Mutating a nanobody against FAM136A

The target is the protein FAM136A from the frog Xenopus laevis. The site considered here is a helical surface formed by two stretches that lie far apart in the sequence, and it mixes hydrophobic, polar and acidic side chains.

Target sequence: MAEEHQNRLQNAVDSMVKSLERDNIRKMQGKMFRCSAQCCEDNGASMQQVHHCIERCHTPLAQAQSLVTTELERFQNRLSRCTMNCSDQAKDAFDSGSKEAQVKAQLEGCVIKCAEEHMNLIPSMTKKLKDALAQADK

The binder is a nanobody, whose variable loops are called CDR1, CDR2 and CDR3. Its starting sequence is: EVQLLESGGGLVQPGGSLRLSCAASGFTSFVYSLSWVRQAPGKGPEWVSGISVIFGTTYYADSVKGRFTISRDNSKNTLYLQMNSLRAEDTAVYYCAKSRARDVRSLDFDYRGQGTLVTVSS

The predicted pose of the binder on its target:
């Protein structure tokens, strides 16, 4: 069933994101807070200087989250194009006289293939993201 | 077909509590944000709270911070808003909205539900 395959793909993406947060993002967040605390220790700094110091501390985490979001949006757009192609093929079959039950079965099988192909991409995408996050951390 | 269906609104006294729900279906997206937006009679829409689905990070407007809690049940694909210490100014139609992941605090959403009315009155 396409719904079952879609759910497995969502769960796999969820698990990947949780791993990235636990292993990489959380450490960067801790660094951000320690950096921000150090900004507050300069008794000679103006209020505006302290605010700017803190803003600079937040940039690495923001960039890291942006990297993950951008890659996941690319992955999502790729999946969307795959399933839209399935819909186009189903519409063509329907317009050509195929019965509704056959068209629905064809559409479901096509969407299942899209989900399975994208499931296979998750390990390499995870490695790519972990490498990029490790690089951004230093 | 994307569908967002809000529920849980009603009439409540000041200081009371309500929990809003939003059942989400028809999504093929993994990267998005969900939020609560409200519109009081005669006013423009106001962003209330949001959650990034990717990282689970929650955000709140200053006017509701400390009183409202947003949460999501991934297994049911349902968004919640727990509203405590309600005030008359919280009276509005509350909408569940889906937006791009980077737009969690934005009123520029892709989809919005029909809304559920919350009335806070003595």
């Amino acid at each position: 069933m396409a719904e079952e395959h879609q759910n497995r793909l969502q769960n796999a993406v969820d698990s990947m994101v949780k791993s990235l947060e636990r292993d990489n993002i959380r450490k960067m967040q801790g660094k951000m807070f320690r950096c921000s605390a150090q900004c507050c220790e300069d008794n000679g700094a103006s209020m505006q200087q302290v605010h700017h110091c803190i803003e600079r501390c937040h940039t690495p985490l923001a960039q890291a989250q942006s990297l993950v979001t951008t890659e996941l949006e690319r992955f999502q757009n790729r999946l969307s194009r795959c399933t839209m192609n399935c819909s186009d093929q189903a519409k063509d079959a329907f317009d050509s006289g195929s019965k509704e039950a056959q068209v629905k079965a064809q559409l479901e099988g096509c969407v299942i293939k899209c989900a399975e192909e994208h499931m296979n991409l998750i390990p390499s995408m995870t490695k790519k993201l972990k490498d990029a996050l490790a690089q951004a951390d230093k | 077909e994307v569908q967002l269906l809000e529920s849980g609104g009603g009439l409540v006294q000041p200081g009371g509590s309500l929990r809003l729900s939003c059942a989400a279906s028809g999504f093929t997206s993994f990267v998005y944000s969900l939020s609560w937006v409200r519109q009081a009679p005669g006013k423009g829409p106001e962003w209330v709270s949001g959650i990034s689905v990717i990282f689970g990070t929650t955000y709140y407007a200053d006017s509701v911070k400390g009183r409202f809690t947003i949460s999501r049940d991934n297994s049911k694909n349902t968004l919640y808003l727990q509203m405590n210490s309600l005030r008359a100014e919280d009276t509005a139609v509350y909408y569940c909205a889906k937006s791009r992941a980077r737009d969690v605090r934005s009123l520029d959403f892709d989809y919005r539900g029909q809304g559920t009315l919350v009335t806070v009155s003595s």

Residues are numbered sequentially along each chain, not by an antibody scheme. Nothing here is measured: all structures and effects on binding are computed predictions. Each variant is made from, and compared with, the best design so far, called the template.

The first variant changes threonine 57 to asparagine in CDR2. The starting design has no reliable placement on the target, so Thr57 has no assignable contacts. Once the mutation is made, the binder is predicted to bind more tightly. Asn57 hydrogen bonds to target Gln65, which may help position the loop. This variant becomes the template.

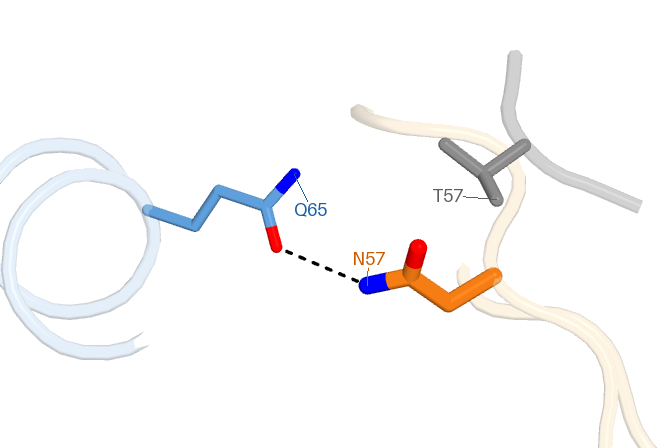
Threonine 57 to asparagine beside target Gln65, with the old side chain gray, the new one orange and the target blue. Only one of the repeated predictions is pictured each time, with dashes for its possible hydrogen bonds; the text goes by what most predictions agree on, which may be fewer bonds.

In CDR1, serine 29 to leucine replaces a residue that only grazes target Gln10 and Gln76. The mutation seems to hurt predicted binding badly. The binder loses its defined placement, and the faint original contacts do not explain why.

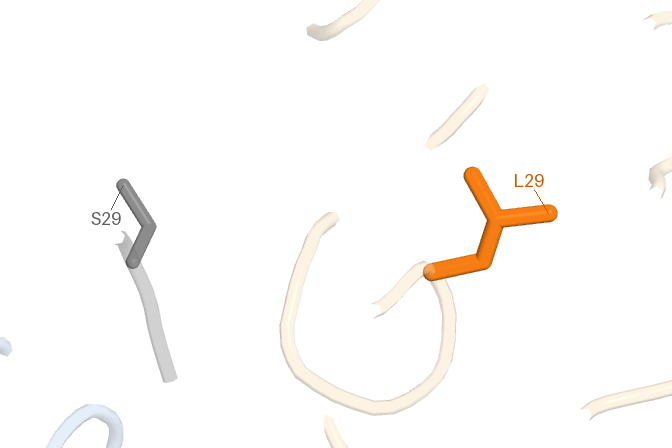
Serine 29 to leucine, with the old binder laid onto the new pose.

The next variant combines valine 31 to lysine, phenylalanine 55 to asparagine and arginine 102 to lysine, one in each loop. Val31 rests against target Leu72 and Glu73 and bonds through its backbone to Gln76. Phe55 lies on target Gln65 and Val68, and Arg102 forms a salt bridge with target Glu73. These mutations render the binder far less potent in the prediction, with no dependable pose. A charge beside target Leu72 may be costly, but the effects cannot be separated.

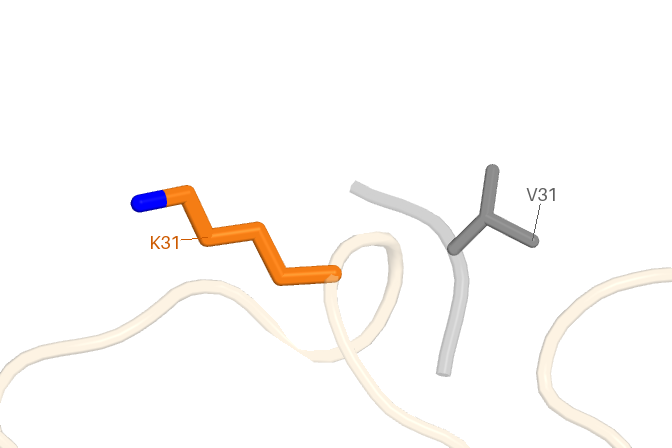
Valine 31 to lysine, with the old binder laid onto the new pose.

Serine 52 to glutamine lengthens a CDR2 residue that has no consistent target contact. With this mutation, the modelled complex seems more tightly bound. Gln52 finds no regular partner either, so the contacts leave the gain unexplained. The template now carries Gln52 and Asn57.

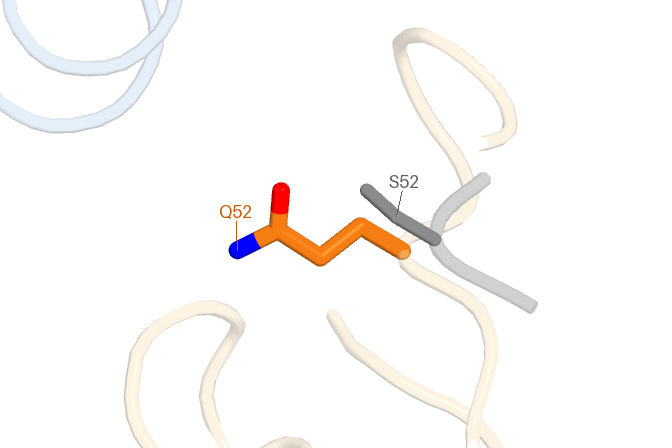
Serine 52 to glutamine, with no target residue near enough to draw.

Phenylalanine 55 to tyrosine is next combined with alanine 101 to glutamine and arginine 102 to lysine. Phe55 touches target Gln65 and Val68, while the Ala101 backbone bonds to target Glu73, which Arg102 now only brushes. Computationally, this binder compares very unfavorably with the template. No reliable pose emerges, perhaps because glutamine crowds position 101, although that mutation is not tested alone.

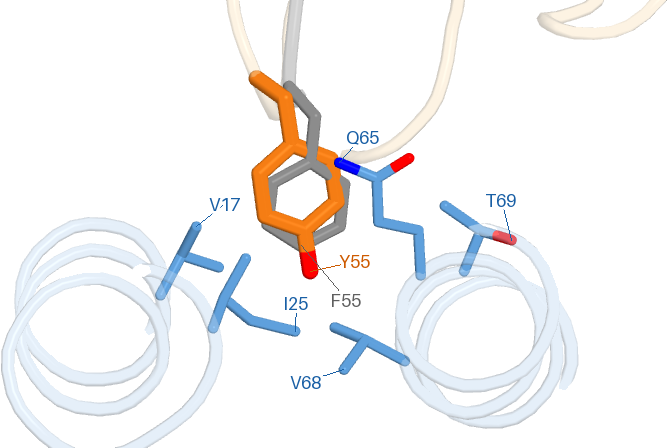
Phenylalanine 55 to tyrosine among target Val17, Ile25, Gln65, Val68 and Thr69.

Phenylalanine 30 to leucine alters a CDR1 residue nestled among target Leu9, Gln10, Val13, Phe75, Gln76 and Leu79. Once leucine is in place, the binder is predicted to bind more loosely. Leu30 keeps the backbone hydrogen bond to target Gln76 but no longer reaches Leu9, Val13 or Leu79. The binder's Val31 also loses its backbone bond, and new contacts elsewhere do not compensate. The larger ring probably spans the two helical stretches better.

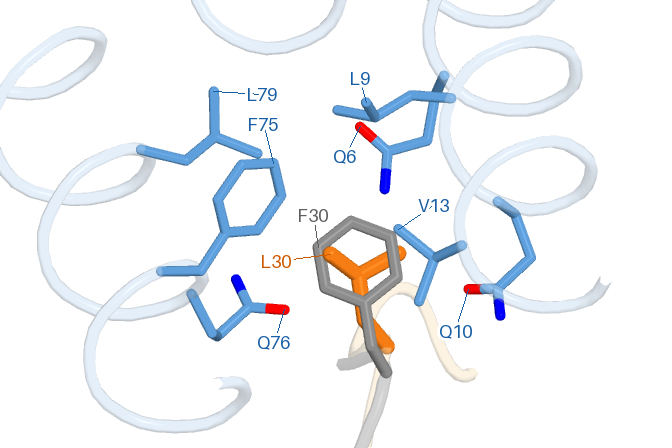
Phenylalanine 30 to leucine among target Leu9, Gln10, Val13, Phe75, Gln76 and Leu79.

Another variant changes asparagine 57 to tyrosine, serine 99 to threonine and alanine 101 to proline. Asn57 bonds to target Gln65, Ser99 in CDR3 has no regular partner, and the Ala101 backbone bonds to target Glu73. The combination seems to hurt predicted binding severely, leaving no settled pose. Proline has no backbone amide hydrogen to donate and tyrosine removes the asparagine's amide, so either could contribute.

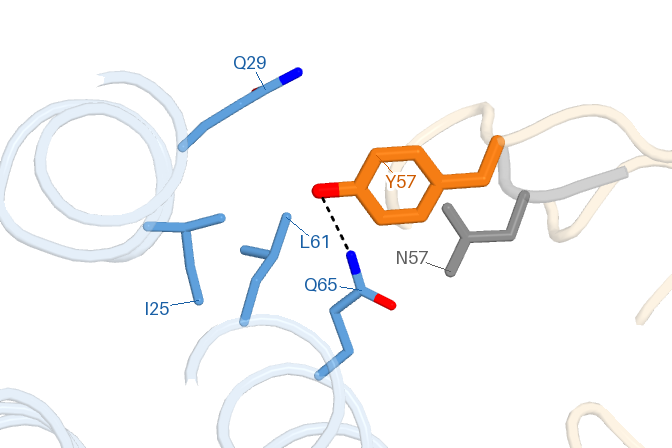
Asparagine 57 to tyrosine near target Ile25, Gln29, Leu61 and Gln65.

Serine 29 to glutamate is then combined with phenylalanine 55 to glutamine and arginine 102 to lysine. Ser29 grazes target Gln10 and Gln76, Phe55 lies on target Gln65 and Val68, and Arg102 brushes target Glu73. These mutations render the binder far more potent in the prediction.

Glu29 now leans on target Gln76, Gln55 hydrogen bonds to target Thr69 and touches Leu72, and Lys102 lies against target Glu73 and bonds to it through the backbone. Unchanged residues respond too: Gln52 bonds to target Thr69, Ile54 reaches target Val13 and Val31 meets target Gln76, although Phe30 gives up some packing. The loops appear to settle into a better polar fit, for which no single mutation can be credited. All three join the template.

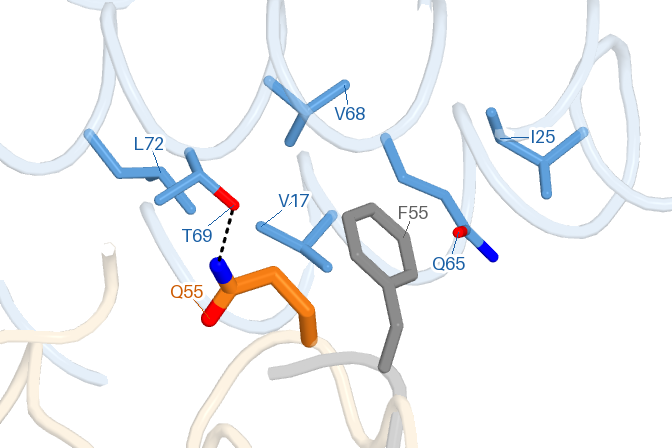
Phenylalanine 55 to glutamine near target Gln65, Val68, Thr69 and Leu72.

Valine 31 to isoleucine adds a carbon to a side chain fitted against target Leu72, Glu73 and Gln76. With it, the modelled complex seems more loosely bound. Ile31 loses target Glu73, Phe30 loses target Phe75, and Ile54 shifts from target Val13 and Asp14 to Val17. The added bulk may displace the loops, a cost that a new salt bridge from Arg100 to target Glu73 does not repay.

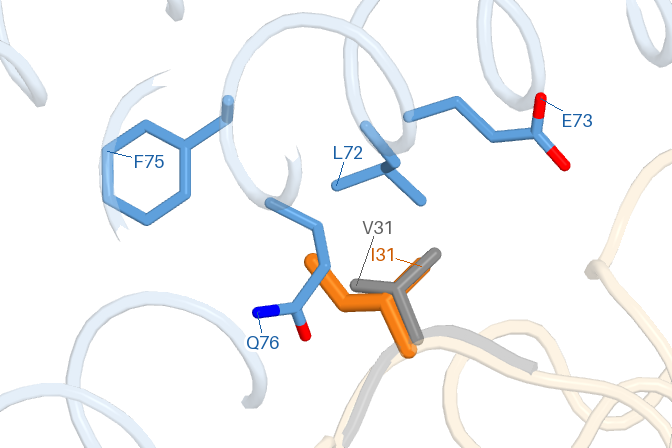
Valine 31 to isoleucine beside target Leu72, Glu73, Phe75 and Gln76.

Isoleucine 54 to leucine reshapes a CDR2 side chain lying on target Val13 and Asp14. Computationally, this variant binds comparably to the template, which is retained. Leu54 touches target Asp14, Val17 and Leu72, and Asn57 regains its bond to target Gln65. One set of contacts apparently substitutes for another.

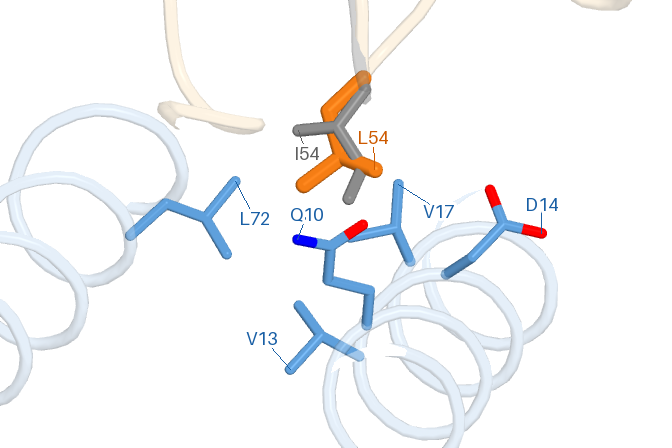
Isoleucine 54 to leucine among target Gln10, Val13, Asp14, Val17 and Leu72.

Valine 31 to glutamate puts an acid at the position touching target Leu72, Glu73 and Gln76. Once it is introduced, the binder is predicted to bind far more loosely and cannot be placed with confidence. A carboxylate probably suits neither the hydrophobic leucine nor the like-charged glutamate.

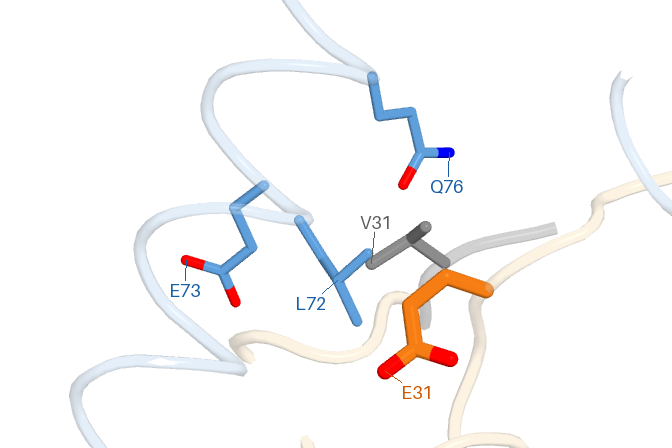
Valine 31 to glutamate beside target Leu72, Glu73 and Gln76.

Glutamine 52 to leucine replaces the amide that now bonds to target Thr69. The mutation seems to hurt predicted binding. Leu52 only skims the threonine, and the missing hydrogen bond is the likely cause.

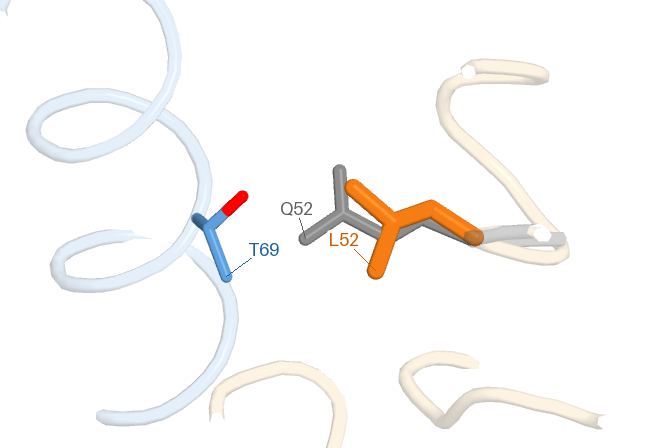
Glutamine 52 to leucine beside target Thr69.

Glutamine 52 to leucine is also tried with glutamate 29 to serine and isoleucine 54 to leucine. The old residues contact target Thr69, Gln76, and Val13 with Asp14, respectively. Together the mutations render the binder far less potent in the prediction, with no trustworthy pose. Each leucine alone is milder, so either Glu29 matters or the changes compound one another.

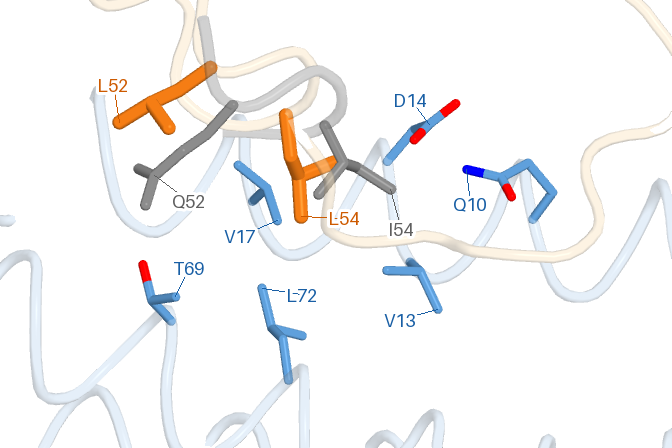
Isoleucine 54 to leucine and glutamine 52 to leucine near target Val13, Asp14, Val17, Thr69 and Leu72.

Arginine 100 to asparagine shortens a CDR3 residue in marginal contact with target Glu73. With it, the modelled complex seems more loosely bound. Asn100 makes the same marginal contact, so the loss may reflect weaker electrostatic attraction to the acid.

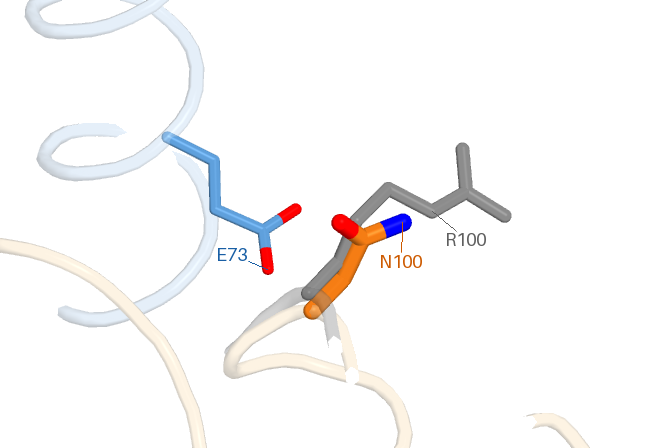
Arginine 100 to asparagine near target Glu73.

Valine 31 to threonine swaps a methyl for a hydroxyl against target Leu72, Glu73 and Gln76. Computationally, this binder compares very unfavorably with the template. Thr31 keeps the backbone bond to target Gln76 but loses Glu73. As with isoleucine, Ile54 shifts and Arg100 gains a salt bridge. Because threonine nearly matches valine in shape, the position probably needs a nonpolar side chain.

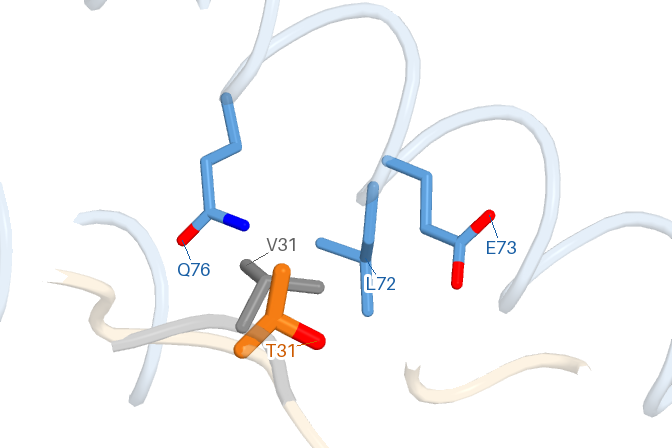
Valine 31 to threonine beside target Leu72, Glu73 and Gln76.

Another variant changes glutamate 29 to isoleucine, phenylalanine 30 to asparagine and lysine 102 to asparagine. Glu29 touches target Gln76, Phe30 lies on target Gln10, Val13 and Phe75, and Lys102 engages target Glu73. The combination seems to hurt predicted binding greatly, and the pose becomes uncertain. Loss of the aromatic ring is a plausible contributor, though it is not isolated here.

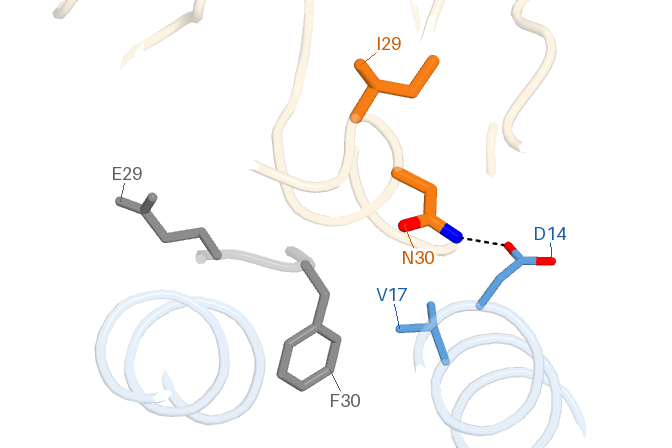
Phenylalanine 30 to asparagine and glutamate 29 to isoleucine near target Asp14 and Val17, with the old binder laid onto the new pose.

Valine 31 to threonine is next paired with tyrosine 59 to phenylalanine and alanine 101 to tyrosine. Val31 sits against target Leu72, Glu73 and Gln76, Tyr59 in CDR2 grazes target Gln65, and Ala101 contacts target Glu73. Once these are introduced, the binder is predicted to bind far more loosely, without a clear pose. Thr31 is very costly alone, so little can be inferred about the other mutations.

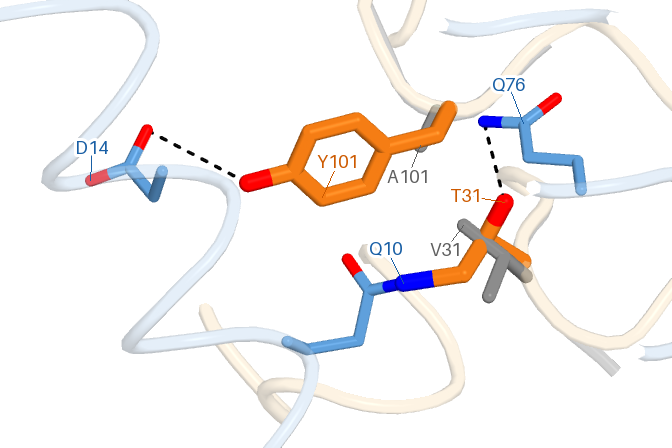
Valine 31 to threonine and alanine 101 to tyrosine with target Gln10, Asp14 and Gln76, the old binder laid onto the new pose.

Alanine 101 to serine adds a hydroxyl to a residue that rests on target Glu73 and bonds to it through the backbone. The mutation seems to hurt predicted binding severely. No reliable placement remains, suggesting that this close approach tolerates little extra size or polarity.

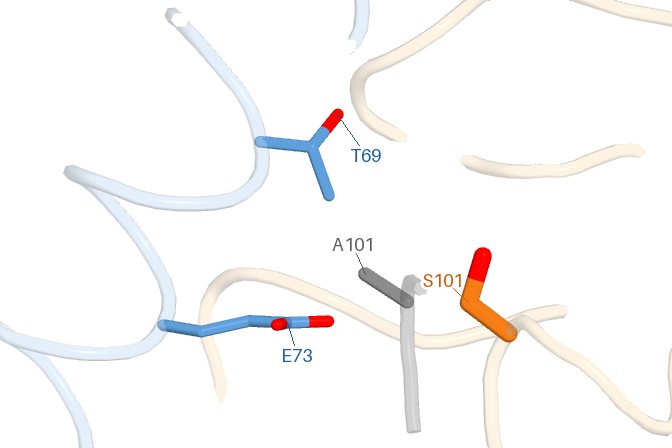
Alanine 101 to serine near target Thr69 and Glu73.

The best design carries Glu29, Gln52, Gln55, Asn57 and Lys102. It has a confidently modelled interface and is predicted to bind far better than the starting nanobody. Its sequence is: EVQLLESGGGLVQPGGSLRLSCAASGFTEFVYSLSWVRQAPGKGPEWVSGIQVIQGNTYYADSVKGRFTISRDNSKNTLYLQMNSLRAEDTAVYYCAKSRAKDVRSLDFDYRGQGTLVTVSS

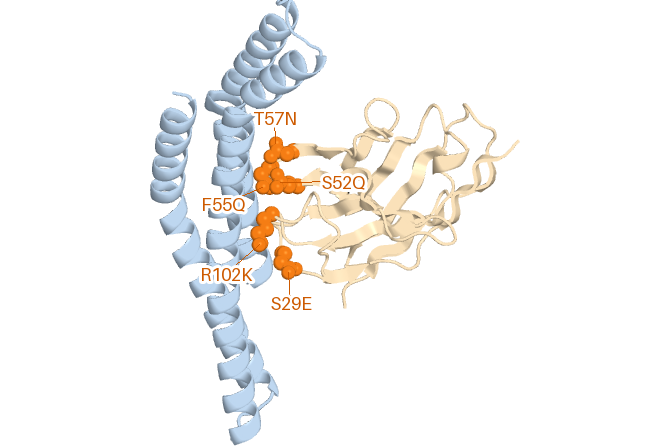
The final complex, with the target pale blue, the binder pale orange and the side chains that differ from the start as orange spheres.

Against this target, the predictions favor a hydrophobic pair in CDR1: phenylalanine at 30 against target Gln10, Val13 and Phe75, and valine at 31 against target Leu72 and Glu73, both with backbone bonds to target Gln76. In CDR2 they favor glutamines at 52 and 55 bonding to target Thr69, isoleucine or leucine at 54 near target Asp14, and asparagine over threonine at 57. In CDR3 they favor alanine at 101 against target Glu73, flanked by arginine at 100 and lysine at 102. Glu29, which rests on target Gln76, is supported only as part of a set with Gln55 and Lys102. The predictions disfavor a smaller side chain at 30, a larger or polar one at 31, loss of the amide at 52 or the charge at 100, and even an added hydroxyl at 101.